# A minibinder against a DUF302 domain-containing protein

The surface covered by the starting binder is formed mainly by two target helices and neighboring loops, with hydrophobic side chains bordered by polar and charged ones. The target is a DUF302 domain-containing protein from a Bdellovibrionales bacterium, and the binder is a helical protein of 67 residues. All structures and binding effects here are predicted by computation, not measured in a laboratory.

Target sequence: MKLLLTLLVAGMFNAPTAWSAAGLVSVASQNDVQRTVDLLKQKAKTFGFEVVLVLDNASKTKDKKHGKLLLLDNPKHEWPLLSKSDTIGVDLPLKVLTFADKEGQVWMTYMDPRSIAARHNVSDSDEAEKLADALSSLTLVAATGKRQN

Starting binder: SNAEQIIALIDGSDDLRERIVEAVEESYFSGMSSKEILLIVLEVVLEEADEKDRPVVTAAIEQVKNA

Folding the sequences together gives this model.
């Protein structure tokens, strides 16, 4: 099950069903939760994001696993979206949740910016596409980056 | 499965992981789309793949191209 969702190639390997229905993207990380988050923070600016806030325990289970929620700001592409919709601000800034599932597999999950824009009836989605590309690249780097020994 | 095999290749080599990170960053700065970046990543994996793994990586590349 978890082996079907391990790279951003999930669409390539036919894992989009729940994603398509909910607009959620899930990226399996080859790093533990803390290392994944550290890489997200280290690489955010490379892909045009600033880390606004890190919330610990955003996903907490009885298994003593903790999630970390990162809020990522990208005013260049987010402000045009905000100008086009009175409601899209409920879904901005973008958020990436990093957590370990009960089998110990680490995931990053986020709402696809293209789905966010569509939900708020924003017809021109060039900015959403740019945000989606940036998140896809950032999460791929965080998932793949070198382990800290 | 194909995904498992590709992931195992990447997970098994810190050098390959670093090459992938560099390729993603360079491709992103060049203005490439997520699809184009994924193709470049798979080509980097293909360069490091042993003969037994190359068909799986080649098939993944073709699947992405045709998506």
């Amino acid at each position: 099950m978890k082996l079907l969702l391990t790279l951003l190639v999930a669409g390539m390997f036919n894992a989009p069903t729940a994603w398509s229905a909910a607009g959620l993207v899930s990226v399996a990380s080859q790093n533990d939760v803390q290392r994944t988050v550290d890489l997200l923070k280290q690489k955010a600016k490379t892909f045009g994001f600033e880390v606004v806030l890190v919330l610990d325990n955003a996903s907490k289970t009885k298994d003593k696993k903790h999630g970390k929620l990162l809020l990522l700001d990208n005013p260049k592409h987010e402000w045009p979206l905000l100008s086009k919709s009175d409601t899209i601000g409920v879904d901005l800034p973008l958020k990436v949740l990093t957590f370990a599932d009960k089998e110990g597999q680490v995931w990053m999950t986020y709402m696809d910016p293209r789905s966010i824009a569509a939900r708020h009836n924003v017809s021109d989605s060039d900015e959403a596409e740019k945000l989606a590309d940036a998140l896809s690249s950032l999460t791929l780097v965080a998932a793949t980056g070198k382990r800290q020994n | 499965s194909n995904a498992e095999q590709i992931i195992a290749l990447i997970d098994g080599s810190d050098d390959l992981r670093e090459r992938i990170v560099e390729a993603v960053e360079e491709s992103y700065f060049s203005g490439m789309s997520s699809k184009e970046i994924l193709l470049i990543v798979l080509e980097v994996v293909l360069e490091e793949a042993d003969e037994k793994d190359r068909p799986v990586v080649t098939a993944a590349i073709e699947q992405v191209k045709n998506a």

Each trial makes substitutions in the baseline, the best design so far, and is judged against it.

## Trial 1: R17Q and S33N

With R17Q and S33N, predicted association is disfavored relative to the baseline. Binder Arg17, on helix 2, hydrogen-bonds to target Gln30, Asn31 and the backbone of Thr144 and Gly145, while loop residue Ser33 grazes target Asp133. The shorter glutamine may not sustain that network, but the variant cannot be placed reliably.

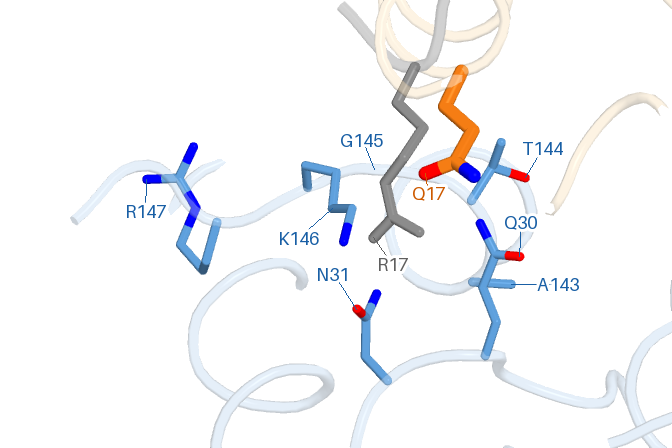
R17Q near target Gln30, Asn31 and Thr144, with the old side chain gray, the new one orange and target residues blue. Only one of the repeated predictions is pictured each time, with dashes for its possible hydrogen bonds; the text goes by what most predictions agree on, which may be fewer bonds.

## Trial 2: E4H

Think of E4H as roughly neutral for predicted binding. Neither glutamate nor histidine at this helix 1 position touches the target consistently, which probably explains the indifference. The baseline stays.

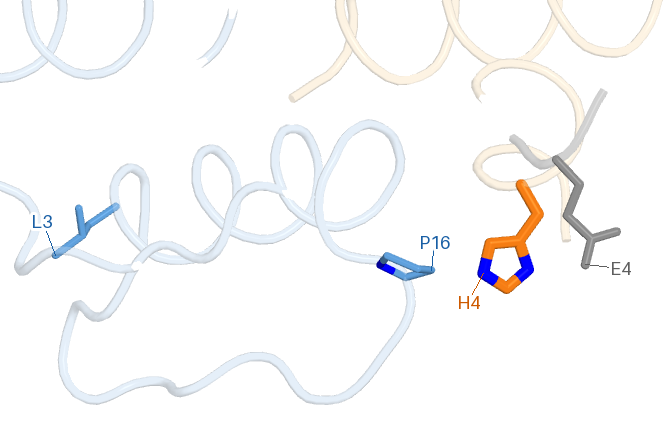
E4H with target Leu3 and Pro16.

## Trial 3: R17H and L42N

R17H with L42N would probably compromise binding, and no dependable complex emerges. Histidine lacks arginine's reach toward the target backbone. Binder Leu42, on helix 3, has no stable target contact, though a polar replacement could disturb the binder's own fold.

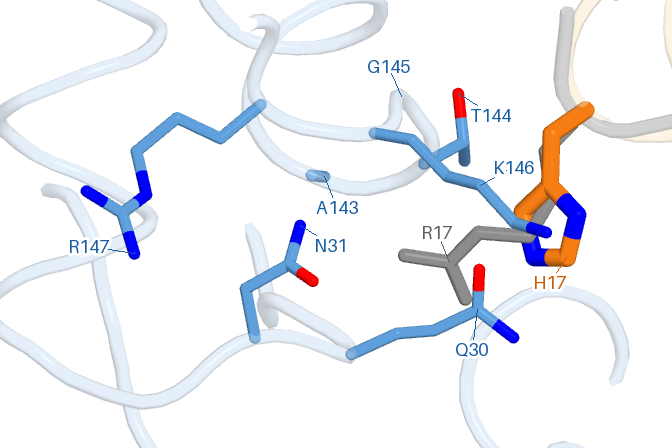
R17H near target Gln30, Asn31 and Thr144.

## Trial 4: I10Y and Y28L

Following I10Y and Y28L, the binder is expected to bind far less tightly, in an uncertain position. Binder Ile10 only brushes target Gln30 and Thr144, whereas Tyr28 rests against target Phe47, Ala134 and Ser137. Losing that aromatic ring may hurt, as may the extra bulk at position 10.

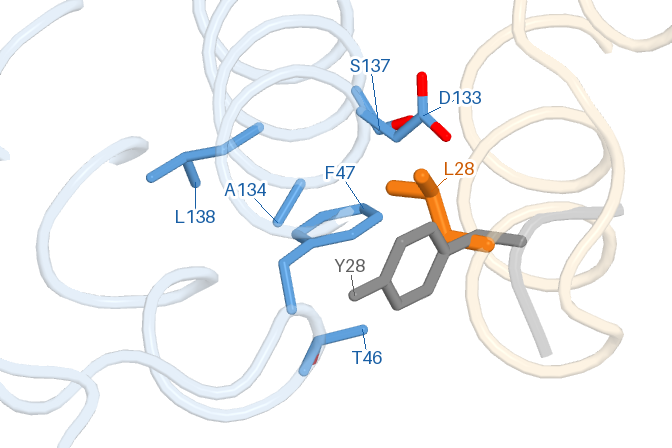
Y28L, overlaid on the earlier pose, with target Phe47, Ala134 and Ser137.

## Trial 5: R17G and A60I

For R17G with A60I, modelled association is less favorable, with no trustworthy placement. Glycine forfeits Arg17's side-chain hydrogen bonds and tends to weaken helices. Binder Ala60, on helix 4, has no lasting target contact, but its substitution cannot be cleared of blame.

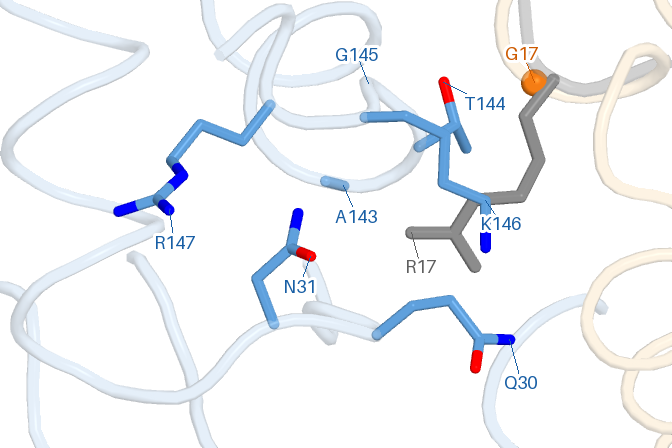
R17G near target Asn31, Thr144 and Gly145.

## Trial 6: V24Q and Y28V

V24Q with Y28V is a large downgrade to predicted binding and leaves the complex unresolved. Binder Val24, on helix 2, nestles against target Ser137, Leu140 and Val141. Glutamine brings a polar amide to this mostly hydrophobic patch, while valine at 28 removes the ring beside target Phe47. Either could be costly.

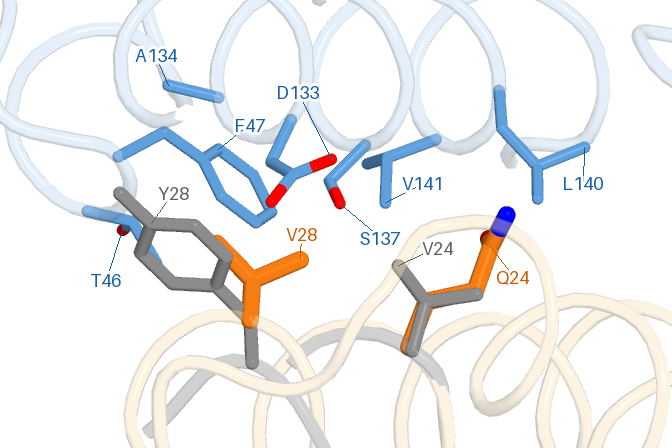
V24Q and Y28V, overlaid on the earlier pose, with target Phe47, Leu140 and Val141.

## Trial 7: R17E and V24T

If R17E and V24T were made, binding would probably be severely compromised. No reliable arrangement is found. Glutamate might suit the positive charge of nearby target Arg147, but it cannot donate arginine's hydrogen bonds. Threonine, meanwhile, makes position 24 more polar.

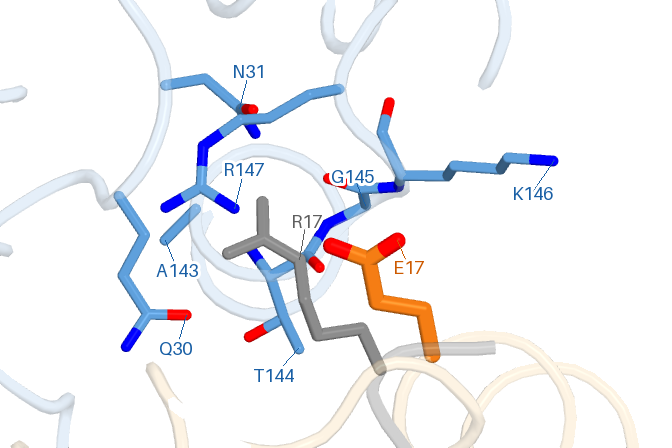
R17E, overlaid on the earlier pose, with target Thr144, Gly145 and Arg147.

## Trial 8: V24T

After V24T alone, the binder is predicted to bind much less tightly and has no well-defined position. Threonine resembles valine in shape but trades a methyl for a hydroxyl. Burying that group against target Leu140 and Val141 plausibly costs more than this baseline can afford.

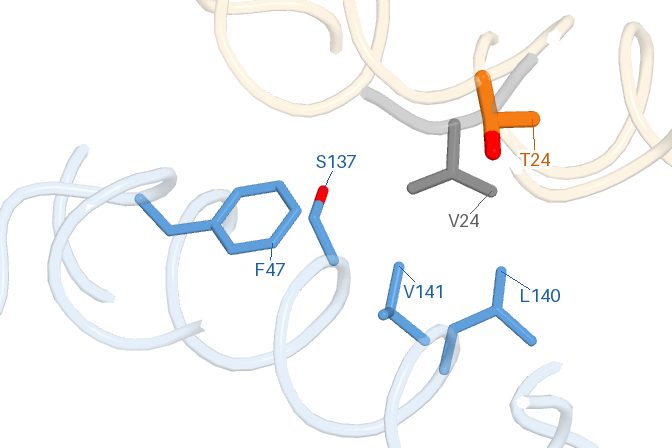
V24T, overlaid on the earlier pose, with target Ser137, Leu140 and Val141.

## Trial 9: D11T and Y28F

With D11T and Y28F, computed association is about on par with the baseline, which stays. Binder position 11, on helix 1, exchanges a salt bridge with target Arg147 for a hydrogen bond to Gln30. Phe28 keeps tyrosine's contacts, suggesting the hydroxyl is dispensable. Binder Arg17 and Phe29 lose their packing with target Arg147 and Thr46, respectively.

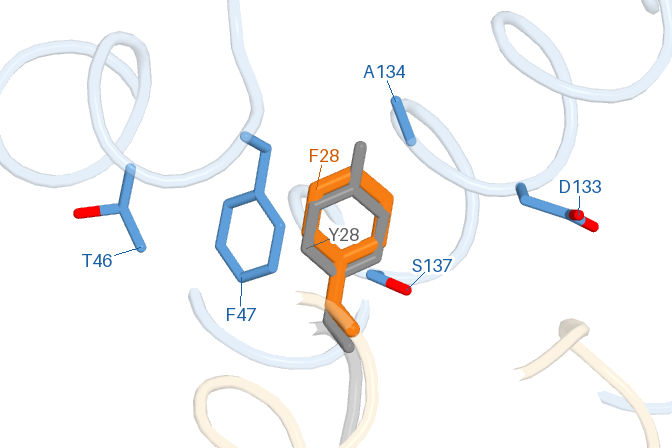
Y28F with target Phe47, Ala134 and Ser137.

## Trial 10: E25A and F29Y

Think of E25A with F29Y as a major downgrade to modelled binding, without a credible complex. Alanine eliminates the salt bridge from binder Glu25 to target Lys43, and tyrosine adds a hydroxyl to the ring that meets target Thr46. The lost charge pair is a plausible cause, though not an isolated one.

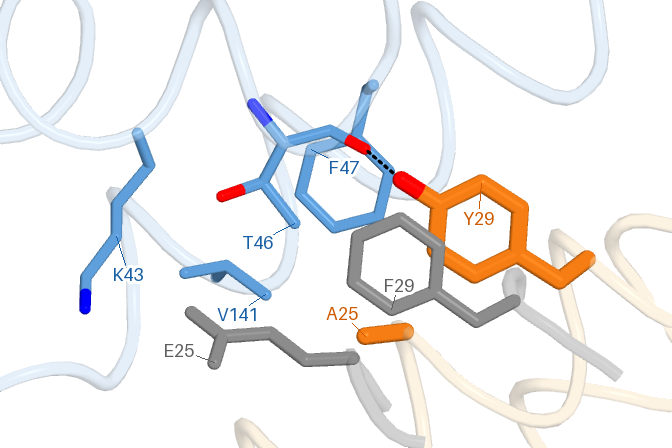
E25A and F29Y with target Lys43 and Thr46.

## Trial 11: Y28F and S33N

Y28F with S33N would probably improve binding, and both are carried forward. Binder Phe28 retains target Phe47 and Ala134 but leaves Ser137, while Asn33, like serine, only skims target Asp133. Binder Arg17 stops packing with target Arg147. These contacts do not explain the gain.

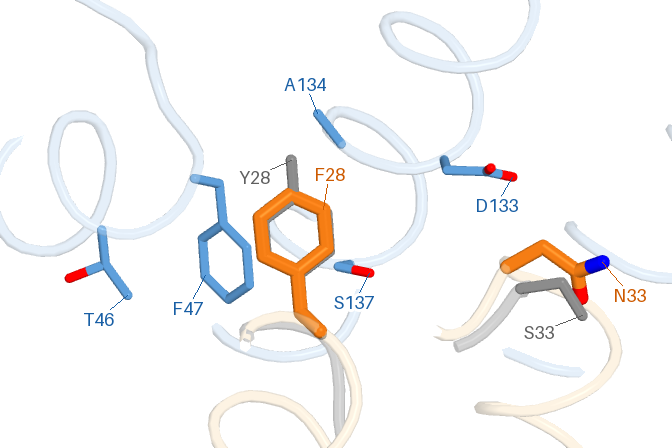
Y28F and S33N with target Phe47, Asp133 and Ala134.

## Trial 12: R17Y

Following R17Y, the binder is expected to hold the target far more weakly, with no dependable orientation. This substitution isolates position 17. A rigid ring with one hydroxyl presumably cannot reproduce the hydrogen bonds that arginine's long, flexible side chain spreads across the target.

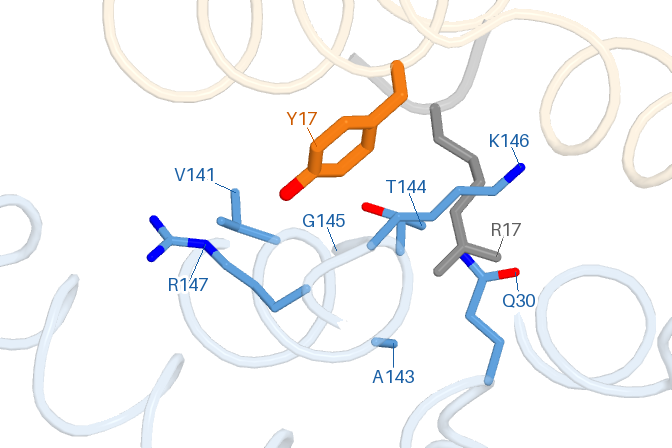
R17Y near target Gln30, Thr144 and Gly145.

## Trial 13: R17L and L38I

For R17L with L38I, predicted association is strongly disfavored and the placement is unclear. Leucine's side chain cannot hydrogen-bond, so the loss of Arg17's network is again the likely cause. Isoleucine may also alter the contact between binder Leu38, on helix 3, and target Val9.

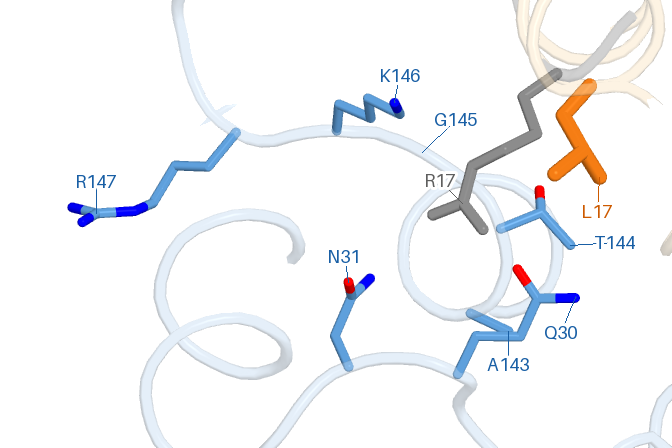
R17L near target Gln30, Asn31 and Thr144.

## Trial 14: I7F and E18D

I7F with E18D is an upgrade to predicted binding and becomes the baseline. Binder Phe7, on helix 1, keeps the backbone hydrogen bond to target Gln30 and adds packing against Ala28, Ser29 and Gln30. Binder Asp18 settles against target Lys146, which glutamate was only grazing.

The binder shifts, bringing its Ile10 against target Gln30 and its Arg17 against Arg147, while its Leu38 leaves Val9. Both the broader ring and the acid beside a lysine could contribute.

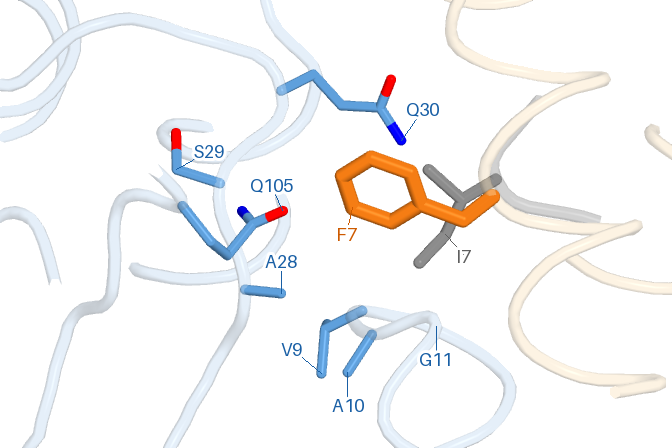
I7F with target Ala28, Ser29 and Gln30.

## Trial 15: D11Y and L38H

If D11Y and L38H were made, binding would probably improve, so both are kept. Binder position 11 gives up its salt bridge and backbone hydrogen bond with target Arg147 for a backbone hydrogen bond to Gln30. Binder Leu38, most recently against target Leu8, becomes a histidine that lies along target Gly11, Met12 and Phe13 and hydrogen-bonds to their backbone.

The binder moves again: its Asp14 reaches target Lys146, while its Arg17 loses the Thr144 backbone bond and Arg147 packing. Histidine's mix of flat surface and polar atoms may help, but the credit cannot be divided.

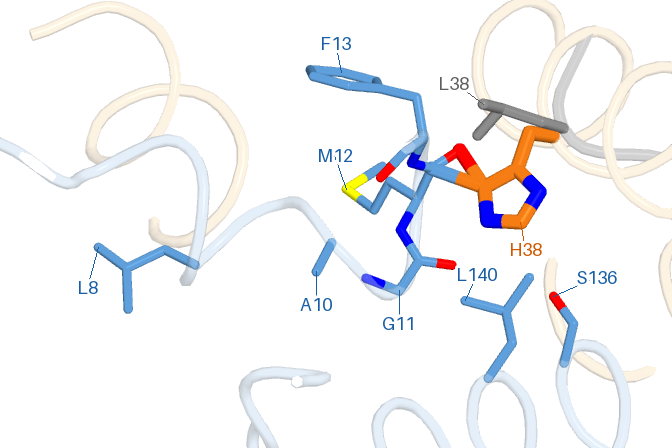
L38H with target Gly11, Met12 and Phe13.

## Trial 16: Y11G

After Y11G, the binder is predicted to bind more tightly, and this becomes the baseline. Binder Gly11 only brushes target Gln30, losing the backbone hydrogen bond, and binder Ile10 also leaves Gln30. However, binder Arg17 regains its bond to the target's Thr144 backbone. Removing the ring may let Arg17 seat better.

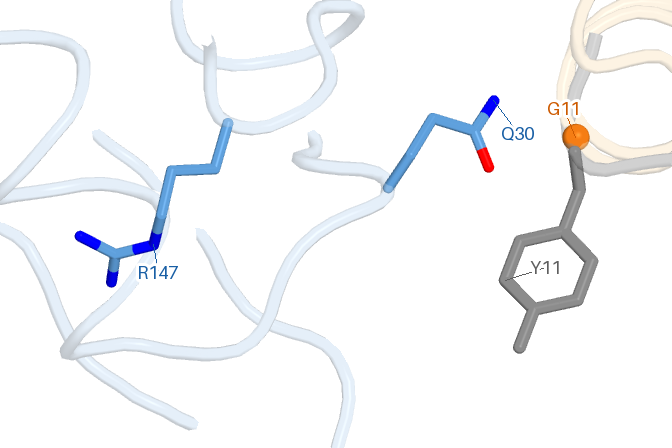
Y11G with target Gln30 and Arg147.

## Trial 17: D15E and V24T

With D15E and V24T, modelled association roughly matches the baseline, which is retained. Binder position 15 makes no persistent target contact either way. Thr24 keeps target Ser137, Leu140 and Val141 but loses Phe47, and binder His38 gains a hydrogen bond to target Ser136. Contacts acquired since trial 8 may cushion the polar substitution, although D15E could also matter.

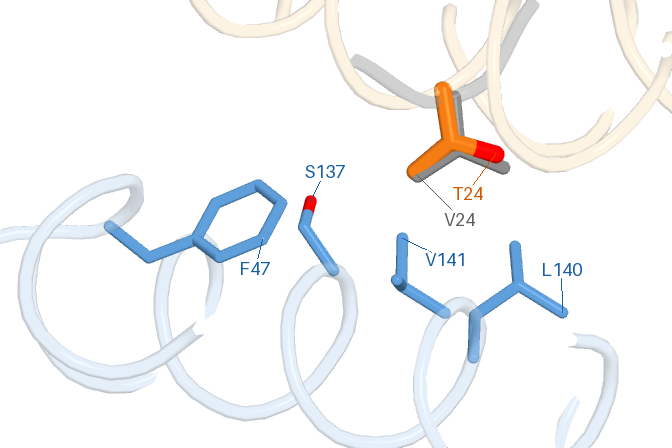
V24T with target Phe47, Leu140 and Val141.

## The best design

The design from trial 16 is best overall. It carries I7F, Y11G (originally Asp11), E18D, Y28F, S33N and L38H, and is predicted to bind far better than the start, with a confidently modelled interface.

Final binder: SNAEQIFALIGGSDDLRDRIVEAVEESFFSGMNSKEIHLIVLEVVLEEADEKDRPVVTAAIEQVKNA

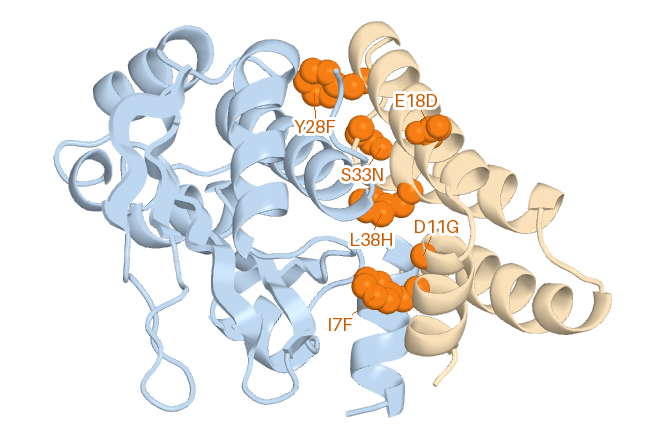
The final complex, with the target pale blue, the binder pale orange and side chains that differ from the start as orange spheres.

## What this target wants

The predictions favor an interface built on binder helix 2. Arg17 supplies hydrogen bonds to target Asn31 and the Thr144 and Gly145 backbone, and every variant replacing it fares worse. Hydrophobic Ile20, Val21 and Val24 cover target Leu140, Val141 and Thr144, while an aromatic ring at 28 meets target Phe47 and Ala134. At the edges, acidic Glu25 and Asp18 pair with target Lys43 and Lys146, Phe29 meets target Thr46, and Ser34 hydrogen-bonds to target Asp133.

Beyond that core, the favored design has phenylalanine at 7 against target Ala28 through Gln30 and histidine at 38 beside target Gly11, though neither is tested alone. At binder position 11, glycine is preferred to tyrosine.

The predictions argue against replacing Arg17 and, less conclusively, against an aliphatic residue at 28 or losing Glu25's charge. A polar residue at 24 is a risk, tolerated only in the most developed background.